Changing a minibinder against phosphoglycerate mutase

The target is phosphoglycerate mutase from Aliidongia, possibly one domain of it: MLRHAKAVPALPGVDDHSRPLNGRGRSAARQVGVETAGARPDLVLCSTSTRTRETWALLSQAWETTPPVLVEDALYMADVEALLARLRRIPGEISHAWLIGHNPGLHDLANLLAEGIGQVAHFPTAARARLEFVADDWDELGRLPLRRLDVFTPARD

The starting design is a helical minibinder of 89 residues: MSEAEAEAEEAELDREQEELIARLRRLLRGHPRRPVERIADAMDDGRVARAREAAREFVRRHGVSERERRALREILDEFERIMYRLAAL

Backbone model:
Amino acid sequence: MLRHAKAVPALPGVDDHSRPLNGRGRSAARQVGVETAGARPDLVLCSTSTRTRETWALLSQAWETTPPVLVEDALYMADVEALLARLRRIPGEISHAWLIGHNPGLHDLANLLAEGIGQVAHFPTAARARLEFVADDWDELGRLPLRRLDVFTPARD
Amino acid sequence: MSEAEAEAEEAELDREQEELIARLRRLLRGHPRRPVERIADAMDDGRVARAREAAREFVRRHGVSERERRALREILDEFERIMYRLAAL
Repeated sequence: MLRHAKAVPALPGVDDHSRPLNGRGRSAARQVGVETAGARPDLVLCSTSTRTRETWALLSQAWETTPPVLVEDALYMADVEALLARLRRIPGEISHAWLIGHNPGLHDLANLLAEGIGQVAHFPTAARARLEFVADDWDELGRLPLRRLDVFTPARD
Repeated sequence: MSEAEAEAEEAELDREQEELIARLRRLLRGHPRRPVERIADAMDDGRVARAREAAREFVRRHGVSERERRALREILDEFERIMYRLAAL
């Protein structure tokens, strides 16, 4: 899972769905692409918001080839239950998928799935979590313990 | 203002925003982490109204000392000022 990179402020009169990335957000999105070029997914699920779509567009610039991308409005500010239900419908032939979305839903989902093996303390913009589970299909997600959890946050200090 | 000057100011304001989020976490370190993160997530996403709402809910449900209440208000006021400065660029 990947939280979108940093966007411009949400002030009165600003449409949240259309808020673009700011300069640091663009740089962070490109860096995610560089860091992940060796471990590309087979499918990307992305929210319809400008900030999630820009995050994807910038990170994928580092990749030689890109997987199918499904841009879905149901992922925009989705809660844990909606996110989990969507991930469970991923086709069984997909072994590696990315979800590009928003907090609190992403942060809540990461902690729900990690129960028993760890906790995700912080999930800032441009953070990503790699969650591994062993199952025959995606409908078992959240029904079996994770095998592994890795969290990657943007560089600080 | 030139493009380069605006980018430099944006970067500085972004660093100030991150410092305010760190200050929030230090201030509320003795409280449950998840409710504190609700406030921090809204601040990290640049959402002034959401951050203030999350903070009011936090105070209602978990209570804070008078010192914590004043400091929390100061953090959110400065966060709002930073957001307006970013929007003006």

The site spans target loops and helices, with basic residues (R3, K6, R19, R24), acidic ones (D16, D108), histidines (H107, H122) and a nonpolar stretch from P9 to L11. All structures and binding outcomes here are computed, not measured. Each variant is compared with the parent sequence, the best design up to that point.

1. What happens when the binder's first helix takes E10Y, D14F and R15W? E10 touches the target's N22 and hydrogen-bonds to its G23 backbone, D14 forms a salt bridge with target K6, and R15 grazes target R24. The variant is expected to hurt binding badly. Y10 finds no steady partner, F14 rests against K6 and W15 only brushes target R156. Aromatic rings probably suit this polar patch poorly, though the three effects cannot be separated.

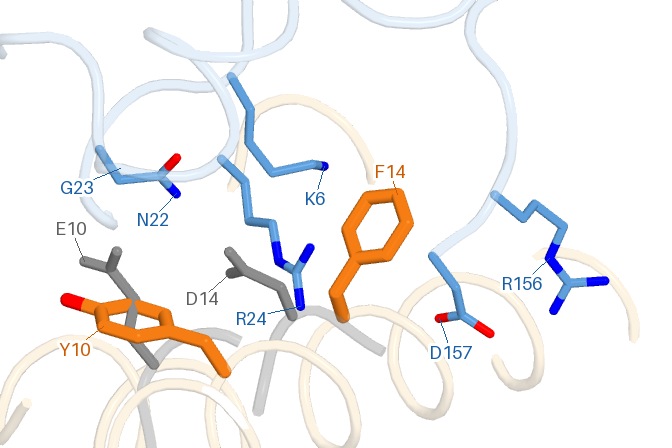
D14F and E10Y near target K6, N22, G23 and R24, with old side chains gray, new ones orange and target residues blue. In every panel, a dashed line is a polar contact in that particular model; the text counts only contacts that most of the models share.

2. How does the same helix respond to A11Q, D14S and R25Q? A11 has no steady contact, D14 lies against the target's K6 and R24, and R25 hydrogen-bonds to target H122. These changes are expected to help, and all three enter the parent sequence. Q11 gains a hydrogen bond to R24, S14 stays against K6 and R24 without the salt bridge, and Q25 keeps the H122 bond. The added polar contact may explain the gain.

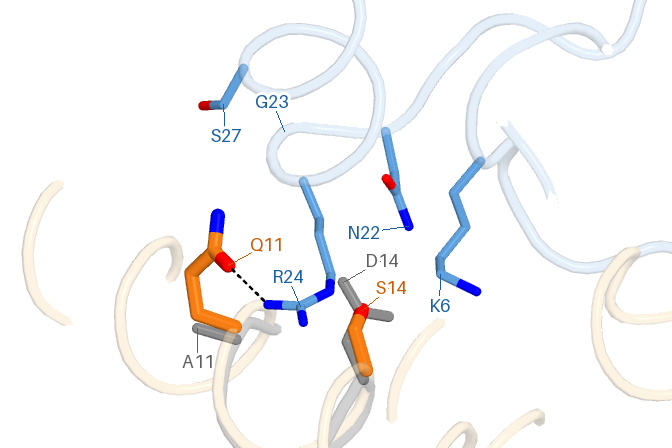
D14S and A11Q near target K6, N22, G23 and R24.

3. What follows from Q11M, E37L and V48Q? The binder's Q11 bonds to target R24, E37 lies against target H107 and bonds to H122, and V48 skims target A10 and L11. Together they are expected to hurt. M11 and L37 still touch R24 and H107 respectively, but neither side chain replaces the lost hydrogen bond, which is the likely cost. Q48 remains peripheral.

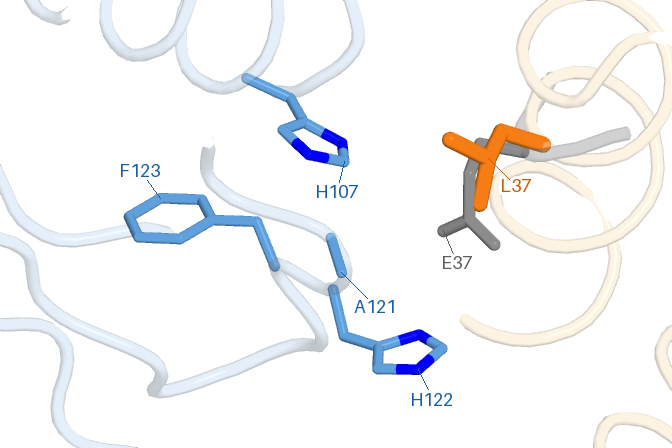
E37L beside target H107, A121 and H122.

4. Now consider R38F, D41Q and D45E in the binder's second helix: what do they do? The old residues form salt bridges with the target's D108, R3 and R19 respectively, and D41 also bonds to target N103. This combination is expected to hurt severely. The variant cannot be placed reliably on the target, so its contacts are unknown. Longer side chains at 41 and 45, or the ring at 38, may fit poorly.

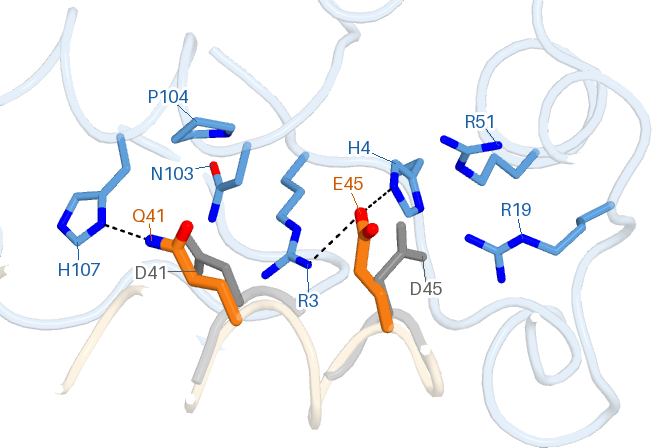
D45E and D41Q among target R3, R19, R51 and N103.

5. What about E37L paired with A87L? The binder's E37 bonds to target H122, while A87 sits at the edge of target P9 and L11. The pair is expected to hurt a great deal. L87 now leans on L11, but L37 again gives up the H122 bond, and binder Q25 loses its hold on that histidine too. Both variants with L37 fare poorly, suggesting that H122 needs a polar partner here.

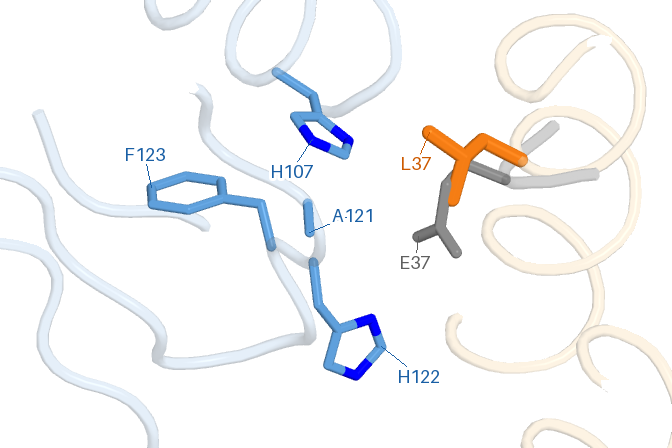
E37L with target H107, H122 and F123.

6. Where do D44Q, R47S and A87I lead? The binder's D44 bridges target R3 and K6 and bonds to T125. R47 pairs with target D16, and A87 grazes target L11. Here the changes are expected to hurt heavily. Q44 keeps the T125 bonds but loses the salt bridges, S47 hardly reaches the target, and I87 meets L11. Removing a negative charge between basic residues is a plausible cause, although binder E10 and Q11 lose contacts as well.

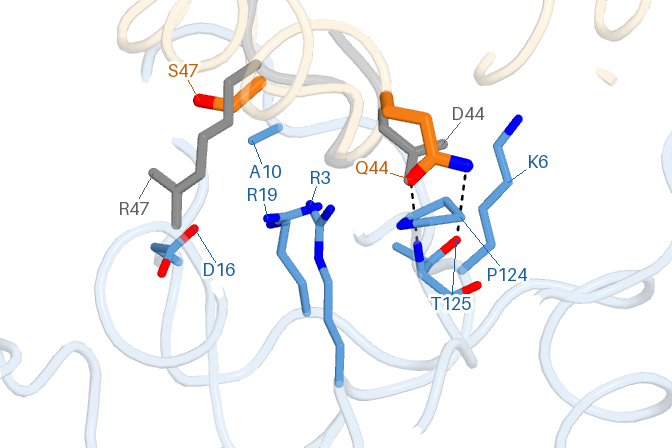
D44Q and R47S near target R3, K6, D16 and T125.

7. What is the effect of R33Y and D41S? The binder's R33 bonds to target Q119 and touches A121, while D41 forms a salt bridge with target R3 and a hydrogen bond with N103. This pair is expected to help, and both changes join the parent sequence. Y33 lies against Q119 and A121, and S41 hydrogen-bonds to R3 and N103. A small hydroxyl may satisfy these partners without the cost of burying a charge, though the tyrosine could also contribute.

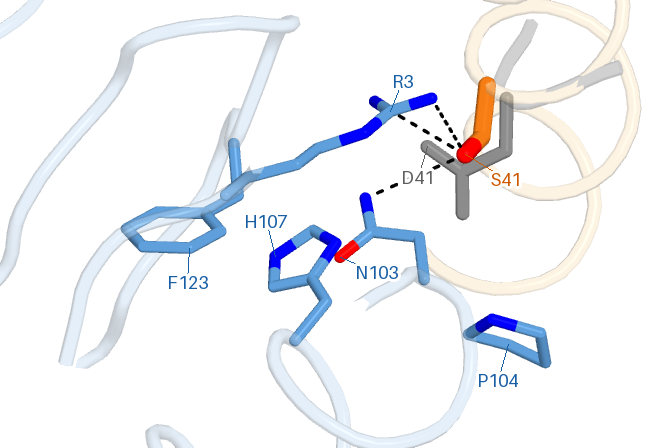
D41S beside target R3, N103 and P104.

8. How does the binder fare with R47Q and Y84R? R47 pairs with target D16 but sits near the like charges of target R19 and R51, and Y84 rests on target L11. The variant is expected to hurt binding. Q47 hydrogen-bonds to D16 and touches target A10, while R84 still reaches L11. Losing a salt bridge and an aromatic contact together may matter, but the contacts give no clear cause.

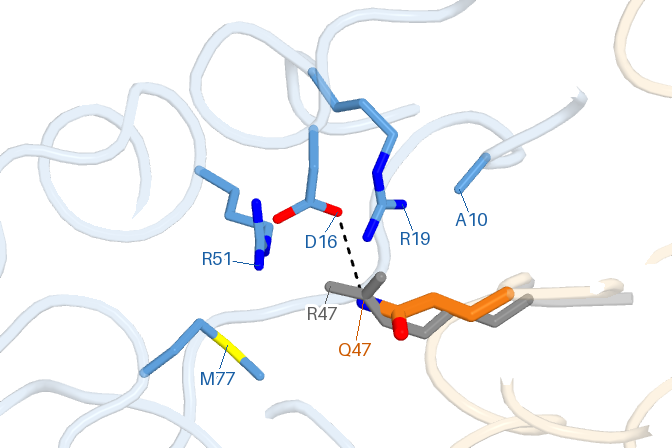
R47Q among target A10, D16, R19 and R51.

9. What comes of A22K and A87H? These binder alanines only skim the target, at R156 and at P9 and L11 respectively. Binding is expected to stay about the same, so the parent sequence stands. K22 touches R156 but brings a like charge close, and H87 settles against L11. The effects may cancel, or these edge positions may matter little.

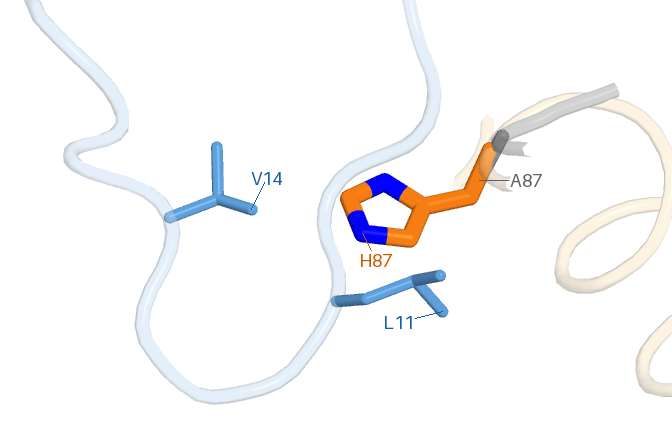
A87H next to target L11 and V14.

10. And if the changes are R38W, S41D and G63D? The binder's R38 touches target P104 and pairs with D108, S41 bonds to target R3 and N103, and G63 has no steady contact. They are expected to hurt. W38 holds no steady contact, nor does D63, while D41 restores the R3 salt bridge. The result fits a preference for serine at 41, but the lost contacts at 38 could equally explain it.

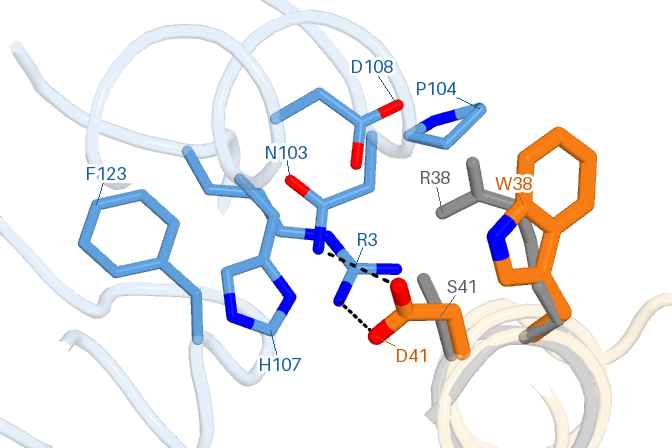
S41D and R38W near target R3, N103, P104 and D108.

11. What do E10A and S41K bring? The binder's E10 bonds to the target backbone at G23 and R24, and S41 to target R3 and N103. The pair is expected to hurt greatly, and no dependable binding arrangement emerges. Alanine has no side chain able to make those bonds, and lysine would put a long, positive group beside R3. Either could be responsible.

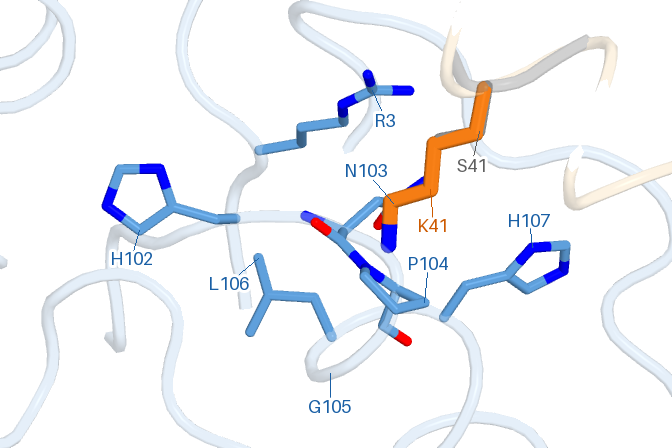
S41K near target R3, N103 and P104, with the variant laid onto the earlier design's pose.

12. What happens with Y33G and R47Q? The binder's Y33 lies against target Q119 and A121, and R47 pairs with target D16. The variant is expected to make little difference and is not kept. G33 has no steady contact, and Q47 again bonds to D16. The tyrosine therefore seems dispensable, which points tentatively to D41S as the useful change in variant 7.

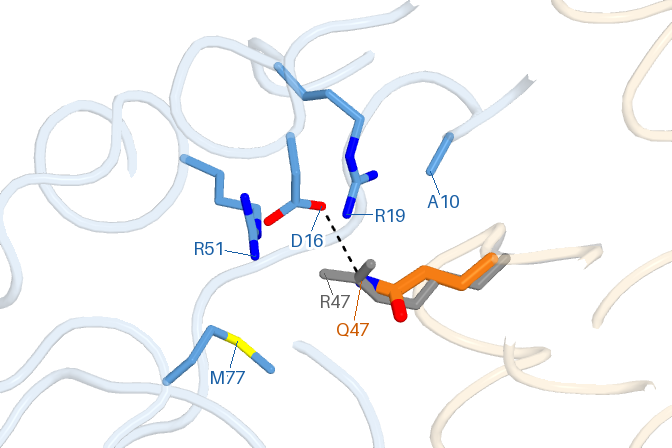
R47Q with target A10, D16 and R19.

13. How do E18Q, R34Q and D44W turn out? The binder's E18 bridges target K6 and R24, R34 lightly brushes target D108, N111 and L112, and D44 bridges target R3 and K6. These changes are expected to hurt sharply, leaving the binder's placement uncertain. Both acids that pair with K6 disappear at once, and tryptophan adds bulk. As in variant 6, losing the charge at 44 is a likely contributor.

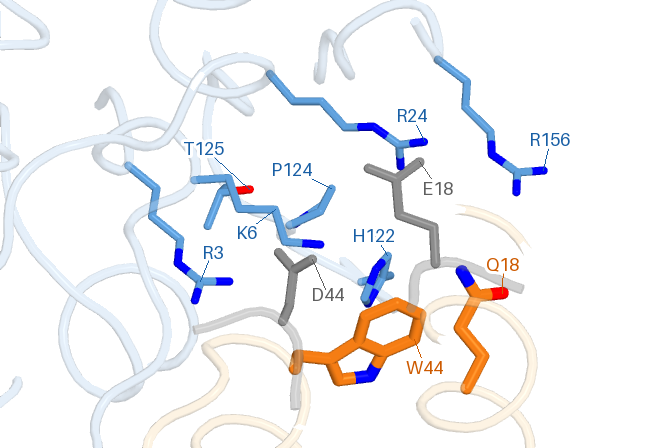
D44W and E18Q near target R3, K6, R24 and T125.

14. What results from E10T and M83V? The binder's E10 reaches the target backbone at G23 and R24, and M83 rests on target P9. Binding is expected to be hurt badly, with no trustworthy model of the complex. Both replacements are shorter and may fall short of their partners; both also favor helices less. Every variant lacking E10 does poorly, though always alongside other changes.

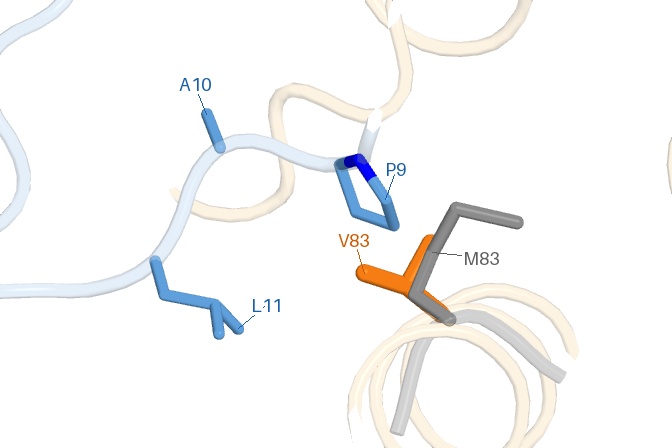
M83V beside target P9, A10 and L11.

15. What about R38L with Y84R? The binder's R38 touches target P104 and pairs with D108, while Y84 rests on target L11. The variant is expected to leave binding roughly unchanged and is not adopted. L38 keeps the P104 contact without the salt bridge, and R84 has no steady partner. Touching P104 may thus matter more than pairing with D108. Since R47Q and Y84R each appear in a neutral variant, the loss in variant 8 remains unexplained.

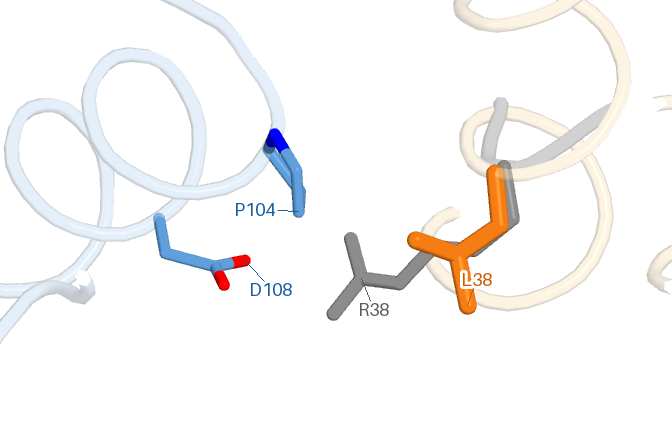
R38L beside target P104 and D108.

The best design overall is variant 7, carrying A11Q, D14S, R25Q, R33Y and D41S: MSEAEAEAEEQELSREQEELIARLQRLLRGHPYRPVERIASAMDDGRVARAREAAREFVRRHGVSERERRALREILDEFERIMYRLAAL

Its interface is modelled with confidence, and it is predicted to bind far better than the starting design.

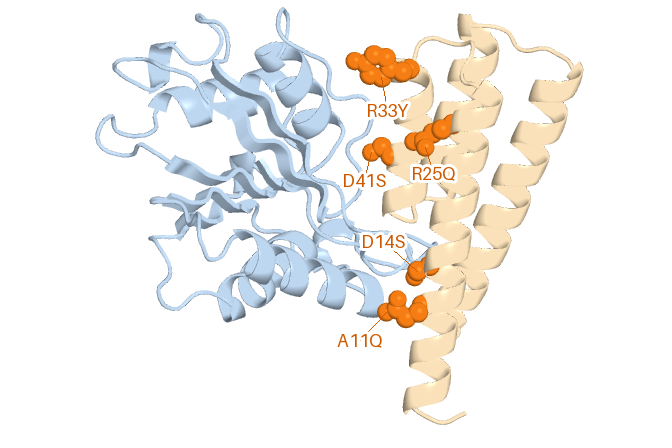
The whole final complex, with the target pale blue, the binder pale orange and side chains that differ from the start as orange spheres.

What does this target want from a binder? Because changes always come in groups, each preference is an inference. The predictions favor acidic side chains facing the target's basic residues: binder D44 against R3 and K6, E18 against K6 and R24, and D45 against R19. They also favor binder E10 reaching the target backbone at G23 and R24, and E37 bonding to target H122.

Elsewhere, neutral polar groups suit the site, with serine at binder positions 14 and 41 and glutamine at 11 and 25. Binder M83 and L86 supply nonpolar contact with target P9. Position 38 accepts arginine or leucine against target P104, and positions 22, 33, 47, 84 and 87 tolerate some substitutions.

The predictions argue against replacing binder E10 or D44, putting leucine at 37, using long side chains at 41, and placing aromatic rings at 14 or 38.